The target is a ribosome-associated protein from Clostridia, and the sequence modelled may be only one domain of it. The binder is a nanobody of 114 residues. Both chains are numbered sequentially as shown, not by an antibody scheme.

Target sequence: MPSKNVPITTPSIRLDQFLKWAGIAATGGQAKEMIAGGLVRVNGQTEKRRSHPIGPGDEVEIKGDSYKLTAAPVD

Starting binder sequence: QVQLVESGGGLVQVGGSLRLSCVVSGSISGPGIMGWYRQAPGKRREMVADIMVIGLANYAGSVKGRFTISRDNAKKTSYLQMNNVKPEDTGVYYCRLLFFDKYWGQGTQVTVSS

Folding the sequences together gives this model.
């Protein structure tokens, strides 16, 4: 399936914060475990740094599901 | 340990409405991304909708504007409101949870008749 759009209101978000925000991980430790374990790809490449910034235009893949970050409309 | 139980499937007339529910039970330490998938006879299982813990939802193009996904985090439940159903909506509807891993329900049959 094509990637799913995820609008964010900031210029960037840390990869670990994204996993928690989406609900894929409950804690920072769980998010760190997923990332360090090579379960997360950013723009087609495995990312092992939990603090890696992602923002509009970036695509995150976890377990075959893809999420493309987009810029949220201004209120 | 973790179980997903769908309910609300059945027979519905073209143009009608149906509401599916999925309850997550068992030992799980977080909310996950909740979703609904469907499989028609002879076709691959396809995504219908999913919804993040914060309420952000995504829909397949074929159902956008007709179906609405929602969730009640306190009840660990997701809902799929199906309006203006079409014969193409016939299939087995599966609840899915993504939390560290993927979990699937057993499915509920939805049959759209004219």
């Amino acid at each position: 399936m094509p990637s799913k759009n995820v609008p964010i209101t900031t210029p960037s978000i840390r990869l670990d914060q994204f996993l928690k925000w989406a609900g894929i991980a409950a804690t920072g430790g769980q998010a760190k475990e997923m990332i360090a374990g090579g379960l997360v790809r950013v723009n087609g490449q495995t990312e092992k740094r939990r603090s890696h910034p992602i923002g509009p235009g970036d695509e995150v893949e976890i377990k075959g599901d893809s999420y493309k970050l987009t810029a949220a409309p201004v209120d | 340990q973790v179980q997903l139980v769908e309910s609300g499937g059945g027979l519905v007339q073209v143009g009608g409405s149906l509401r599916l529910s999925c309850v997550v039970s068992g030992s799980i330490s977080g909310p996950g991304i909740m979703g609904w998938y469907r499989q028609a006879p002879g076709k691959r299982r396809e995504m219908v909708a999913d919804i993040m813990v914060i309420g952000l939802a995504n829909y397949a193009g074929s159902v956008k504007g007709r179906f609405t996904i929602s969730r009640d985090n306190a009840k660990k439940t997701s809902y799929l409101q199906m309006n203006n159903v079409k014969p193409e909506d016939t299939g087995v509807y599966y609840c899915r949870l993504l939390f560290f891993d993927k979990y699937w329900g057993q499915g509920t049959q939805v049959t759209v008749s004219s």

All structures and all changes in binding described here are computed, not measured. In the starting model, the three CDRs of the binder cover a patch of the target built from the strand residues K4 to P7, the helix residues W21 and A22, the loop from G23 to T27, and the stretch from I62 to Y67. Binder CDR2 does much of the work: D50 forms a salt bridge with target K4, N58 hydrogen-bonds to the backbone of target N5, M52 rests on target V6, A22 and Y67, I54 covers target W21, and L56 lies on target V6 and P7. In CDR1, binder I33 sits against target A22, I24 and Y67, while the backbone of G32 pairs with that of target G23. In CDR3, binder R96 pairs with target D65 despite having target K4, a like charge, nearby. Binder L98 and F99 sit over the target loop at I24, F100 reaches target M34 and shares a backbone hydrogen bond with target I24, and D101 and K102 engage target K63, with K102 also bridging to target D65.

The first mutant, V53K/F100G, changes one residue in CDR2 and one in CDR3. It is predicted to bind far more weakly than the parent, the starting design, which is kept. In the parent, V53 only grazes target W21, A22 and G23, whereas F100 covers target M34. The model finds no placement of the mutant that can be trusted, so its new contacts cannot be read. Losing the large aromatic side chain at 100 probably costs hydrophobic contact, but the two replacements are not separated.

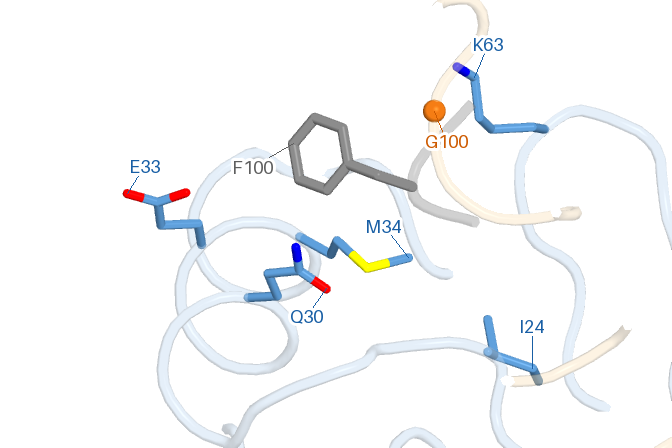
Close-up of F100G in the binder, with the old side chain gray, the new one orange, and target residues I24, Q30, E33, M34 and K63 blue. Throughout, dashed lines are the polar contacts of just the one model drawn; the text goes by what most predictions agree on, which may be fewer bonds.

D50G/N58F/L98Y comes next, with two replacements in CDR2 and one in CDR3. Predicted affinity decreases greatly, and the parent stands. D50 and N58 both hold the target strand, through K4 and the backbone of N5, and L98 rests on target I24. The mutant has no reliable pose. Glycine has no charge to offer target K4, which is a likely part of the loss, though any of the three could contribute.

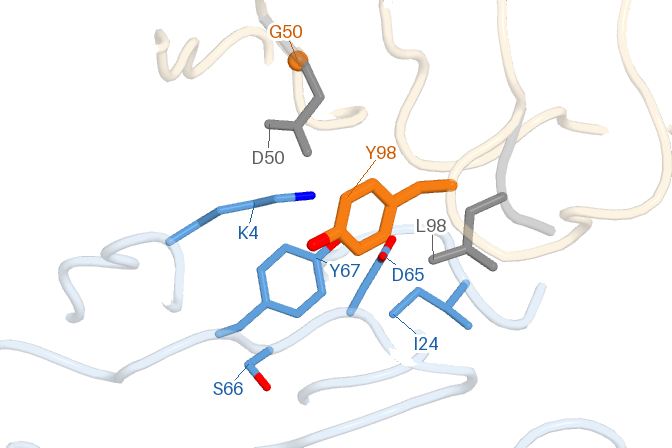
Close-up of D50G and L98Y, with the mutant laid onto the parent's pose and target residues K4, I24, D65, S66 and Y67 drawn.

The mutant D50I/M52L/D101Q alters two CDR2 residues and one in CDR3. It comes out far behind in the prediction, so nothing is carried forward. Both aspartates face target lysines in the parent, D50 at K4 and D101 at K63, while M52 fills the space over target V6, A22 and Y67. No dependable pose emerges for the mutant. Two negative charges vanish at once, and it seems reasonable that the lysines are left without partners.

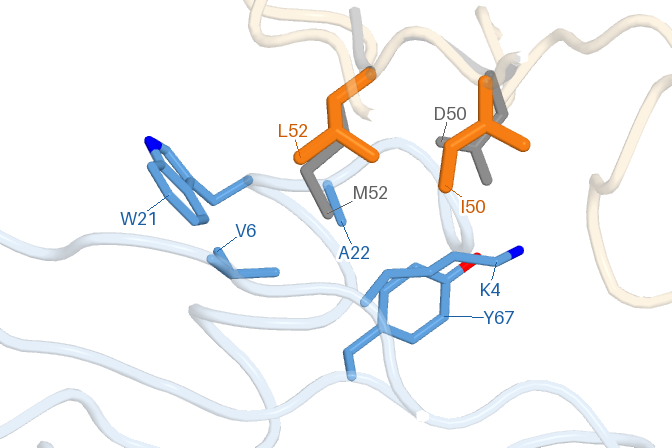
Close-up of D50I and M52L, with the mutant laid onto the parent's pose and target residues K4, V6, W21, A22 and Y67 drawn.

With G30R/I54L/R96G, one residue changes in each CDR. The combination is computed to be strongly unfavorable, and the parent is unchanged. G30 lightly touches target A26, I54 sits on target W21, and R96 carries the salt bridge to target D65. The mutant's position is too uncertain to interpret. Glycine at 96 cannot replace the positive charge facing D65, a plausible cause, although G30R and I54L change at the same time.

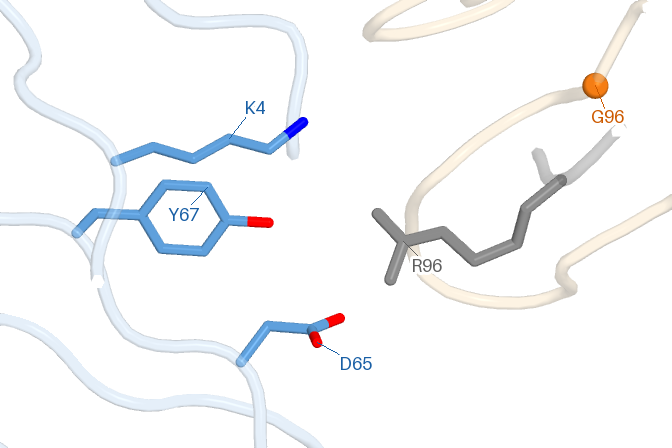
Close-up of R96G, with target residues K4, D65 and Y67 drawn.

L98M/F99V/F100G rewrites three neighboring residues of CDR3. This mutant is predicted to bind more tightly and becomes the new parent. Contact actually thins: M98 now only brushes its surroundings, V99 keeps target A26 but gives up I24 and A25, and G100 gives up M34 while its backbone still pairs with target I24. The backbone bond between binder G32 and target G23 also goes. The smaller side chains at 99 and 100 may relieve crowding, but the contacts alone do not account for the gain, and no single replacement can be credited.

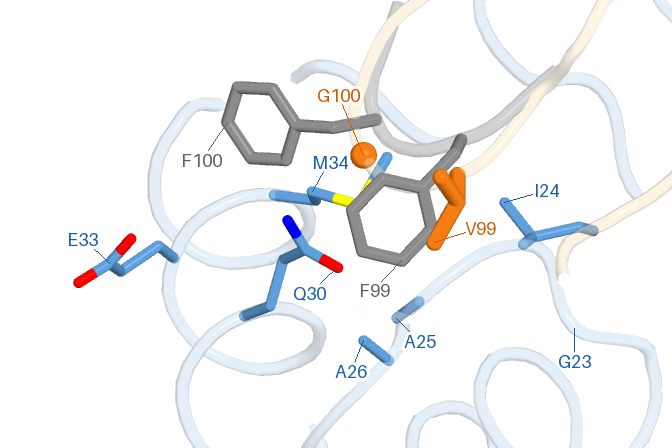
Close-up of F99V and F100G, with target residues G23, I24, A25, A26, Q30, E33 and M34 drawn.

In I33T/D50Y/L56Y, one CDR1 residue and two CDR2 residues are replaced. Predicted affinity falls by a large margin, and the parent is retained. I33 lies among target A22, I24 and Y67, D50 bridges to target K4, and L56 covers target V6 and P7. The mutant has no pose worth reading. Threonine is more polar than isoleucine, and tyrosine lacks the charge of aspartate, so both the greasy contact and the salt bridge are probably weakened.

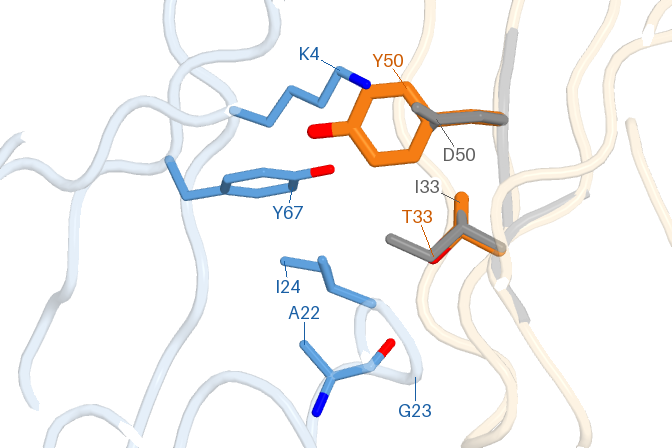
Close-up of I33T and D50Y, with the mutant laid onto the parent's pose and target residues K4, A22, G23, I24 and Y67 drawn.

The pair D50E/N58Y acts where CDR2 meets the target strand. It is predicted to bind more weakly, and neither replacement is kept. Here the pose is readable. E50 still bridges to target K4 but now also lies near target D65, a like charge, and Y58 touches target K4 and N5 while hydrogen-bonding to the backbone of N5. Binder S29 gains a hydrogen bond to target Q30, and binder L56 loses its hold on target V6. The repulsion between E50 and D65 is one possible reason why added contact brings no benefit.

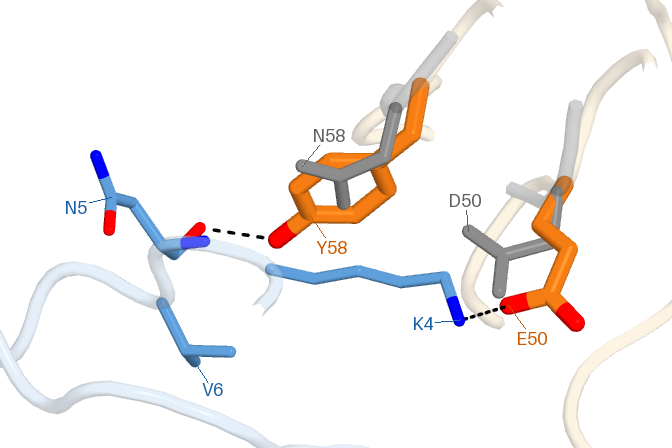
Close-up of D50E and N58Y, with target residues K4, N5 and V6 drawn.

R96K/G100A/D101W returns to CDR3. The mutant falls far behind in the prediction, leaving the parent in place. Before the change, R96 pairs with target D65, the backbone of G100 with target I24, and D101 with target K63. The model cannot place the mutant with any certainty. K96 preserves the positive charge, but W101 removes the negative one opposite K63, which may matter more; the trial does not isolate it.

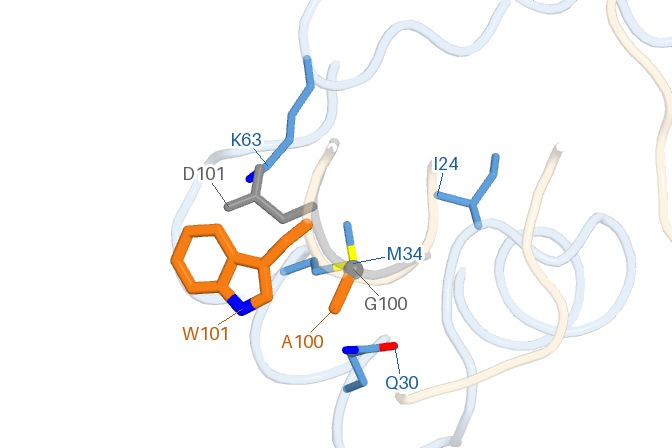
Close-up of G100A and D101W, with the mutant laid onto the parent's pose and target residues I24, Q30, M34 and K63 drawn.

S29I/D50S/L56A combines one CDR1 replacement with two in CDR2. It is computed to be highly unfavorable and is set aside. The binder shifts to a different pose, in which I29, formerly a serine in light contact with target A26 and Q30, rests on target P7 and W21. S50 and A56 hold no lasting contact with the target. Serine has no charge for K4 and alanine offers little surface to V6 and P7, so the new contact from I29 probably does not repay what CDR2 loses.

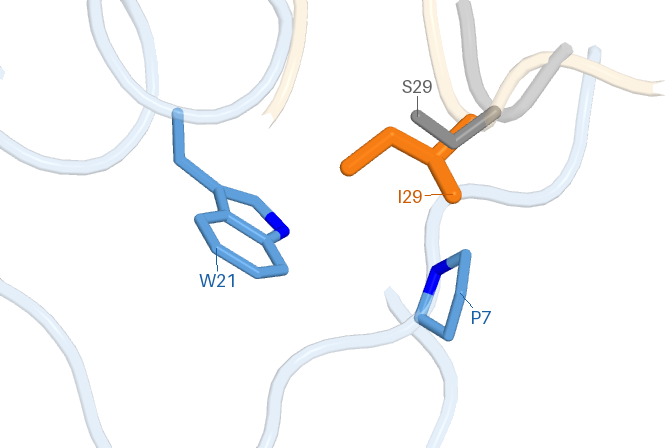
Close-up of S29I, with the old binder laid onto the new pose and target residues P7 and W21 drawn.

The mutant G30F/G100S puts side chains on two glycines, one in CDR1 and one in CDR3. Predicted affinity drops sharply, and both glycines stay. G30 merely grazes target A26, while G100 gives the backbone hydrogen bond to target I24. No trustworthy pose is available. Side chains may crowd these close-fitting spots, but which glycine matters more is unknown.

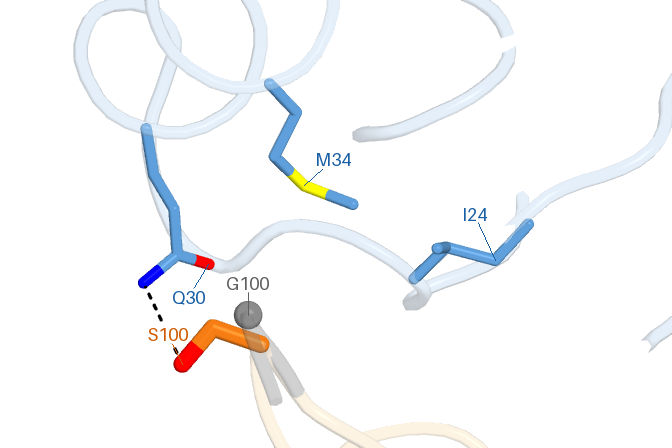
Close-up of G100S, with target residues I24, Q30 and M34 drawn.

R96Y/D101I replaces both charged CDR3 residues named. It is predicted to bind much more weakly, so the parent holds. R96 and D101 form salt bridges with target D65 and K63 respectively, and neither tyrosine nor isoleucine carries a charge. The mutant's pose is unresolved, but the loss of both ionic pairs is a likely explanation.

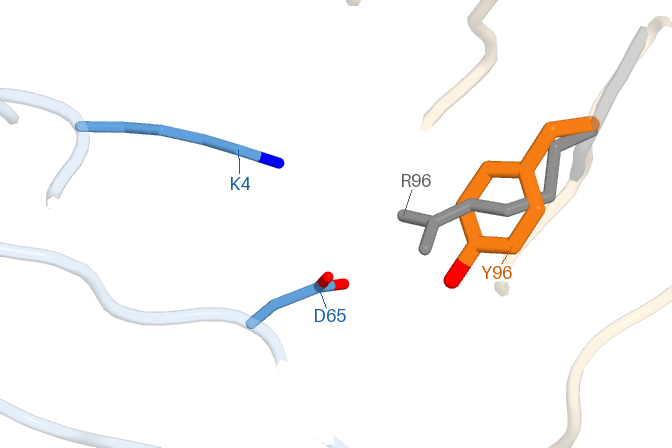
Close-up of R96Y, with the mutant laid onto the parent's pose and target residues K4 and D65 drawn.

In I33V/V53K, one replacement trims a CDR1 side chain and the other brings a lysine into CDR2. The mutant comes out ahead in the prediction and is the new parent. V33 keeps target I24 but leaves A22 and Y67. V53 had no stable contact, whereas K53 hydrogen-bonds to the backbone of target K20, shares a backbone hydrogen bond with target A22, and lies against target W21 and G23. Binder M98 also settles on target I24. The long, polar lysine probably supplies much of the gain, though I33V is not tested apart from it.

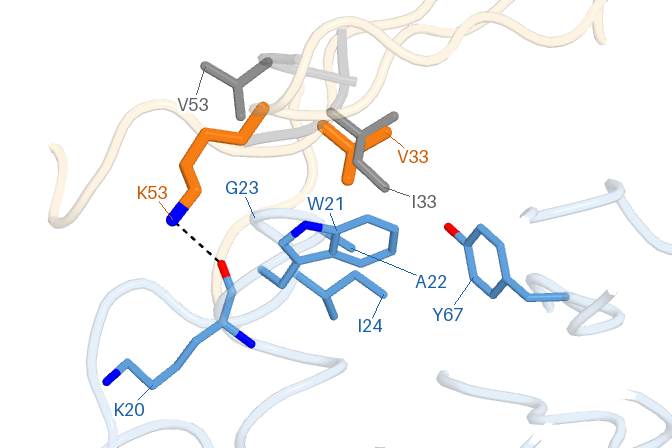
Close-up of I33V and V53K, with target residues K20, W21, A22, G23, I24 and Y67 drawn.

G32A/G100E/D101S touches CDR1 once and CDR3 twice. Predicted affinity decreases by a wide margin, and the parent is kept. G32 lies lightly by target A22 and G23, G100 bonds through its backbone to target I24, and D101 bridges to target K63. The model gives no firm pose for the mutant. Serine cannot replace the charge of D101, and glutamate is far bulkier than glycine; either could contribute.

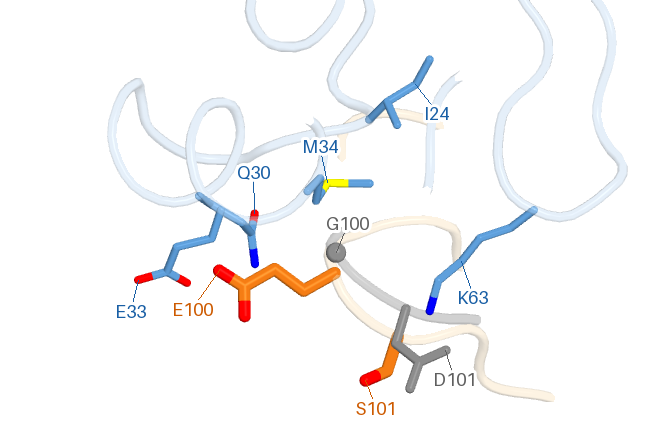
Close-up of G100E and D101S, with the mutant laid onto the parent's pose and target residues I24, Q30, E33, M34 and K63 drawn.

V99L/D101E makes two conservative replacements in CDR3. Even so, the mutant is predicted to bind more weakly, and the parent remains. L99 still rests on target A26, E101 still bridges to target K63, and binder V33 even gains contact with target G23. Both new side chains are larger and may fit less well, but the listed contacts do not explain the loss.

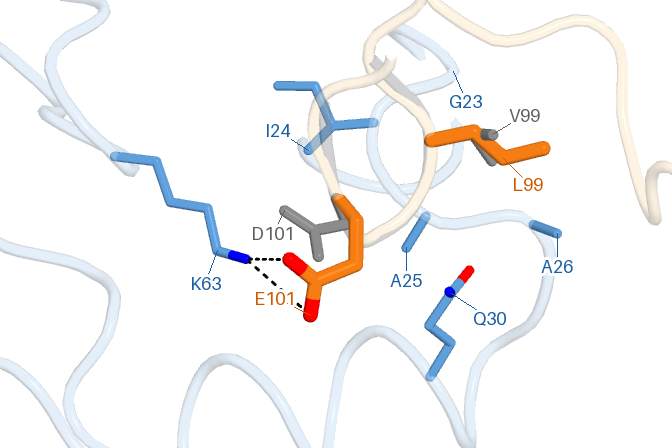
Close-up of V99L and D101E, with target residues G23, I24, A25, A26, Q30 and K63 drawn.

The mutant P31L/I54Y/L56I has one replacement in CDR1 and two in CDR2. Its computed binding is favorable relative to the parent, and all three are carried forward. Residue 31 has no steady contact with the target before or after. Y54 stays on target W21, and I56 keeps target P7 while exchanging V6 for W21. An aromatic side chain suits an aromatic surface such as W21, which may help, but the three are not separated.

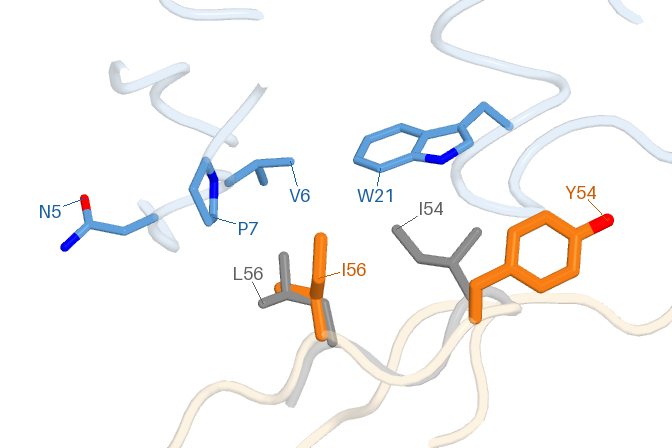
Close-up of I54Y and L56I, with target residues N5, V6, P7 and W21 drawn.

N58S/R96K shortens a polar CDR2 side chain and exchanges one positive CDR3 residue for another. It is predicted to bind far more weakly, and the parent is unchanged. Yet S58 still touches target K4 and hydrogen-bonds to the backbone of N5, and K96 still pairs with target D65 near K4. Binder M98 and D101 even gain contact with target I62 and K63. Nothing in these contacts accounts for so large a drop.

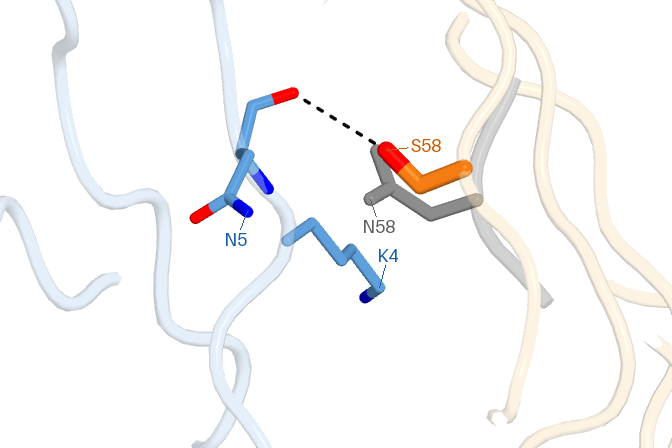
Close-up of N58S, with target residues K4 and N5 drawn.

The best design overall is therefore the last parent, which differs from the start by P31L/I33V/V53K/I54Y/L56I/L98M/F99V/F100G. It is predicted to bind far more tightly than the starting design, in a confidently modelled pose.

Final binder sequence: QVQLVESGGGLVQVGGSLRLSCVVSGSISGLGVMGWYRQAPGKRREMVADIMKYGIANYAGSVKGRFTISRDNAKKTSYLQMNNVKPEDTGVYYCRLMVGDKYWGQGTQVTVSS

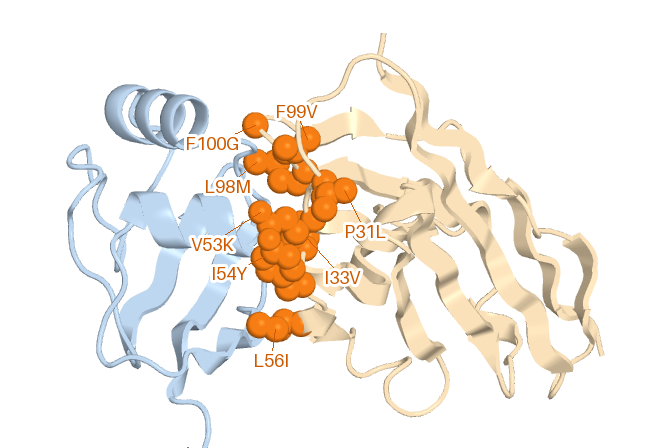
The whole final complex, with the target pale blue, the binder pale orange, and the side chains that differ from the start shown as orange spheres.

For this target, the predictions favor a binder that meets each charge with its opposite. Binder D50 faces target K4, and glycine, isoleucine, tyrosine, serine and glutamate all appear in weaker mutants. D101 faces target K63, and even glutamate, which keeps the salt bridge, belongs to a weaker pair. R96 faces target D65, and glycine, tyrosine and lysine all come with large losses. Each of these replacements was tried alongside others, so the evidence is consistent rather than conclusive. Asparagine at 58, which reaches the backbone of target N5, is likewise favored over the phenylalanine, tyrosine and serine tried.

Around target W21, the predictions favor tyrosine at 54, a branched aliphatic residue at 56, and lysine at 53, where it can reach the backbone of K20. At 33, a small hydrophobic residue suits target I24 better than threonine appears to. Along the loop from I24 to A26, they favor methionine at 98, valine at 99, and glycine at 100, where alanine, serine and glutamate all accompany large losses. Context matters, however: V53K and F100G fail together in the starting design, yet each later appears in an improved mutant. What the predictions advise against is removing the charges that face K4, K63 and D65, adding bulk at glycines 30 and 100, and assuming that more contacts, or preserved ones, mean tighter binding.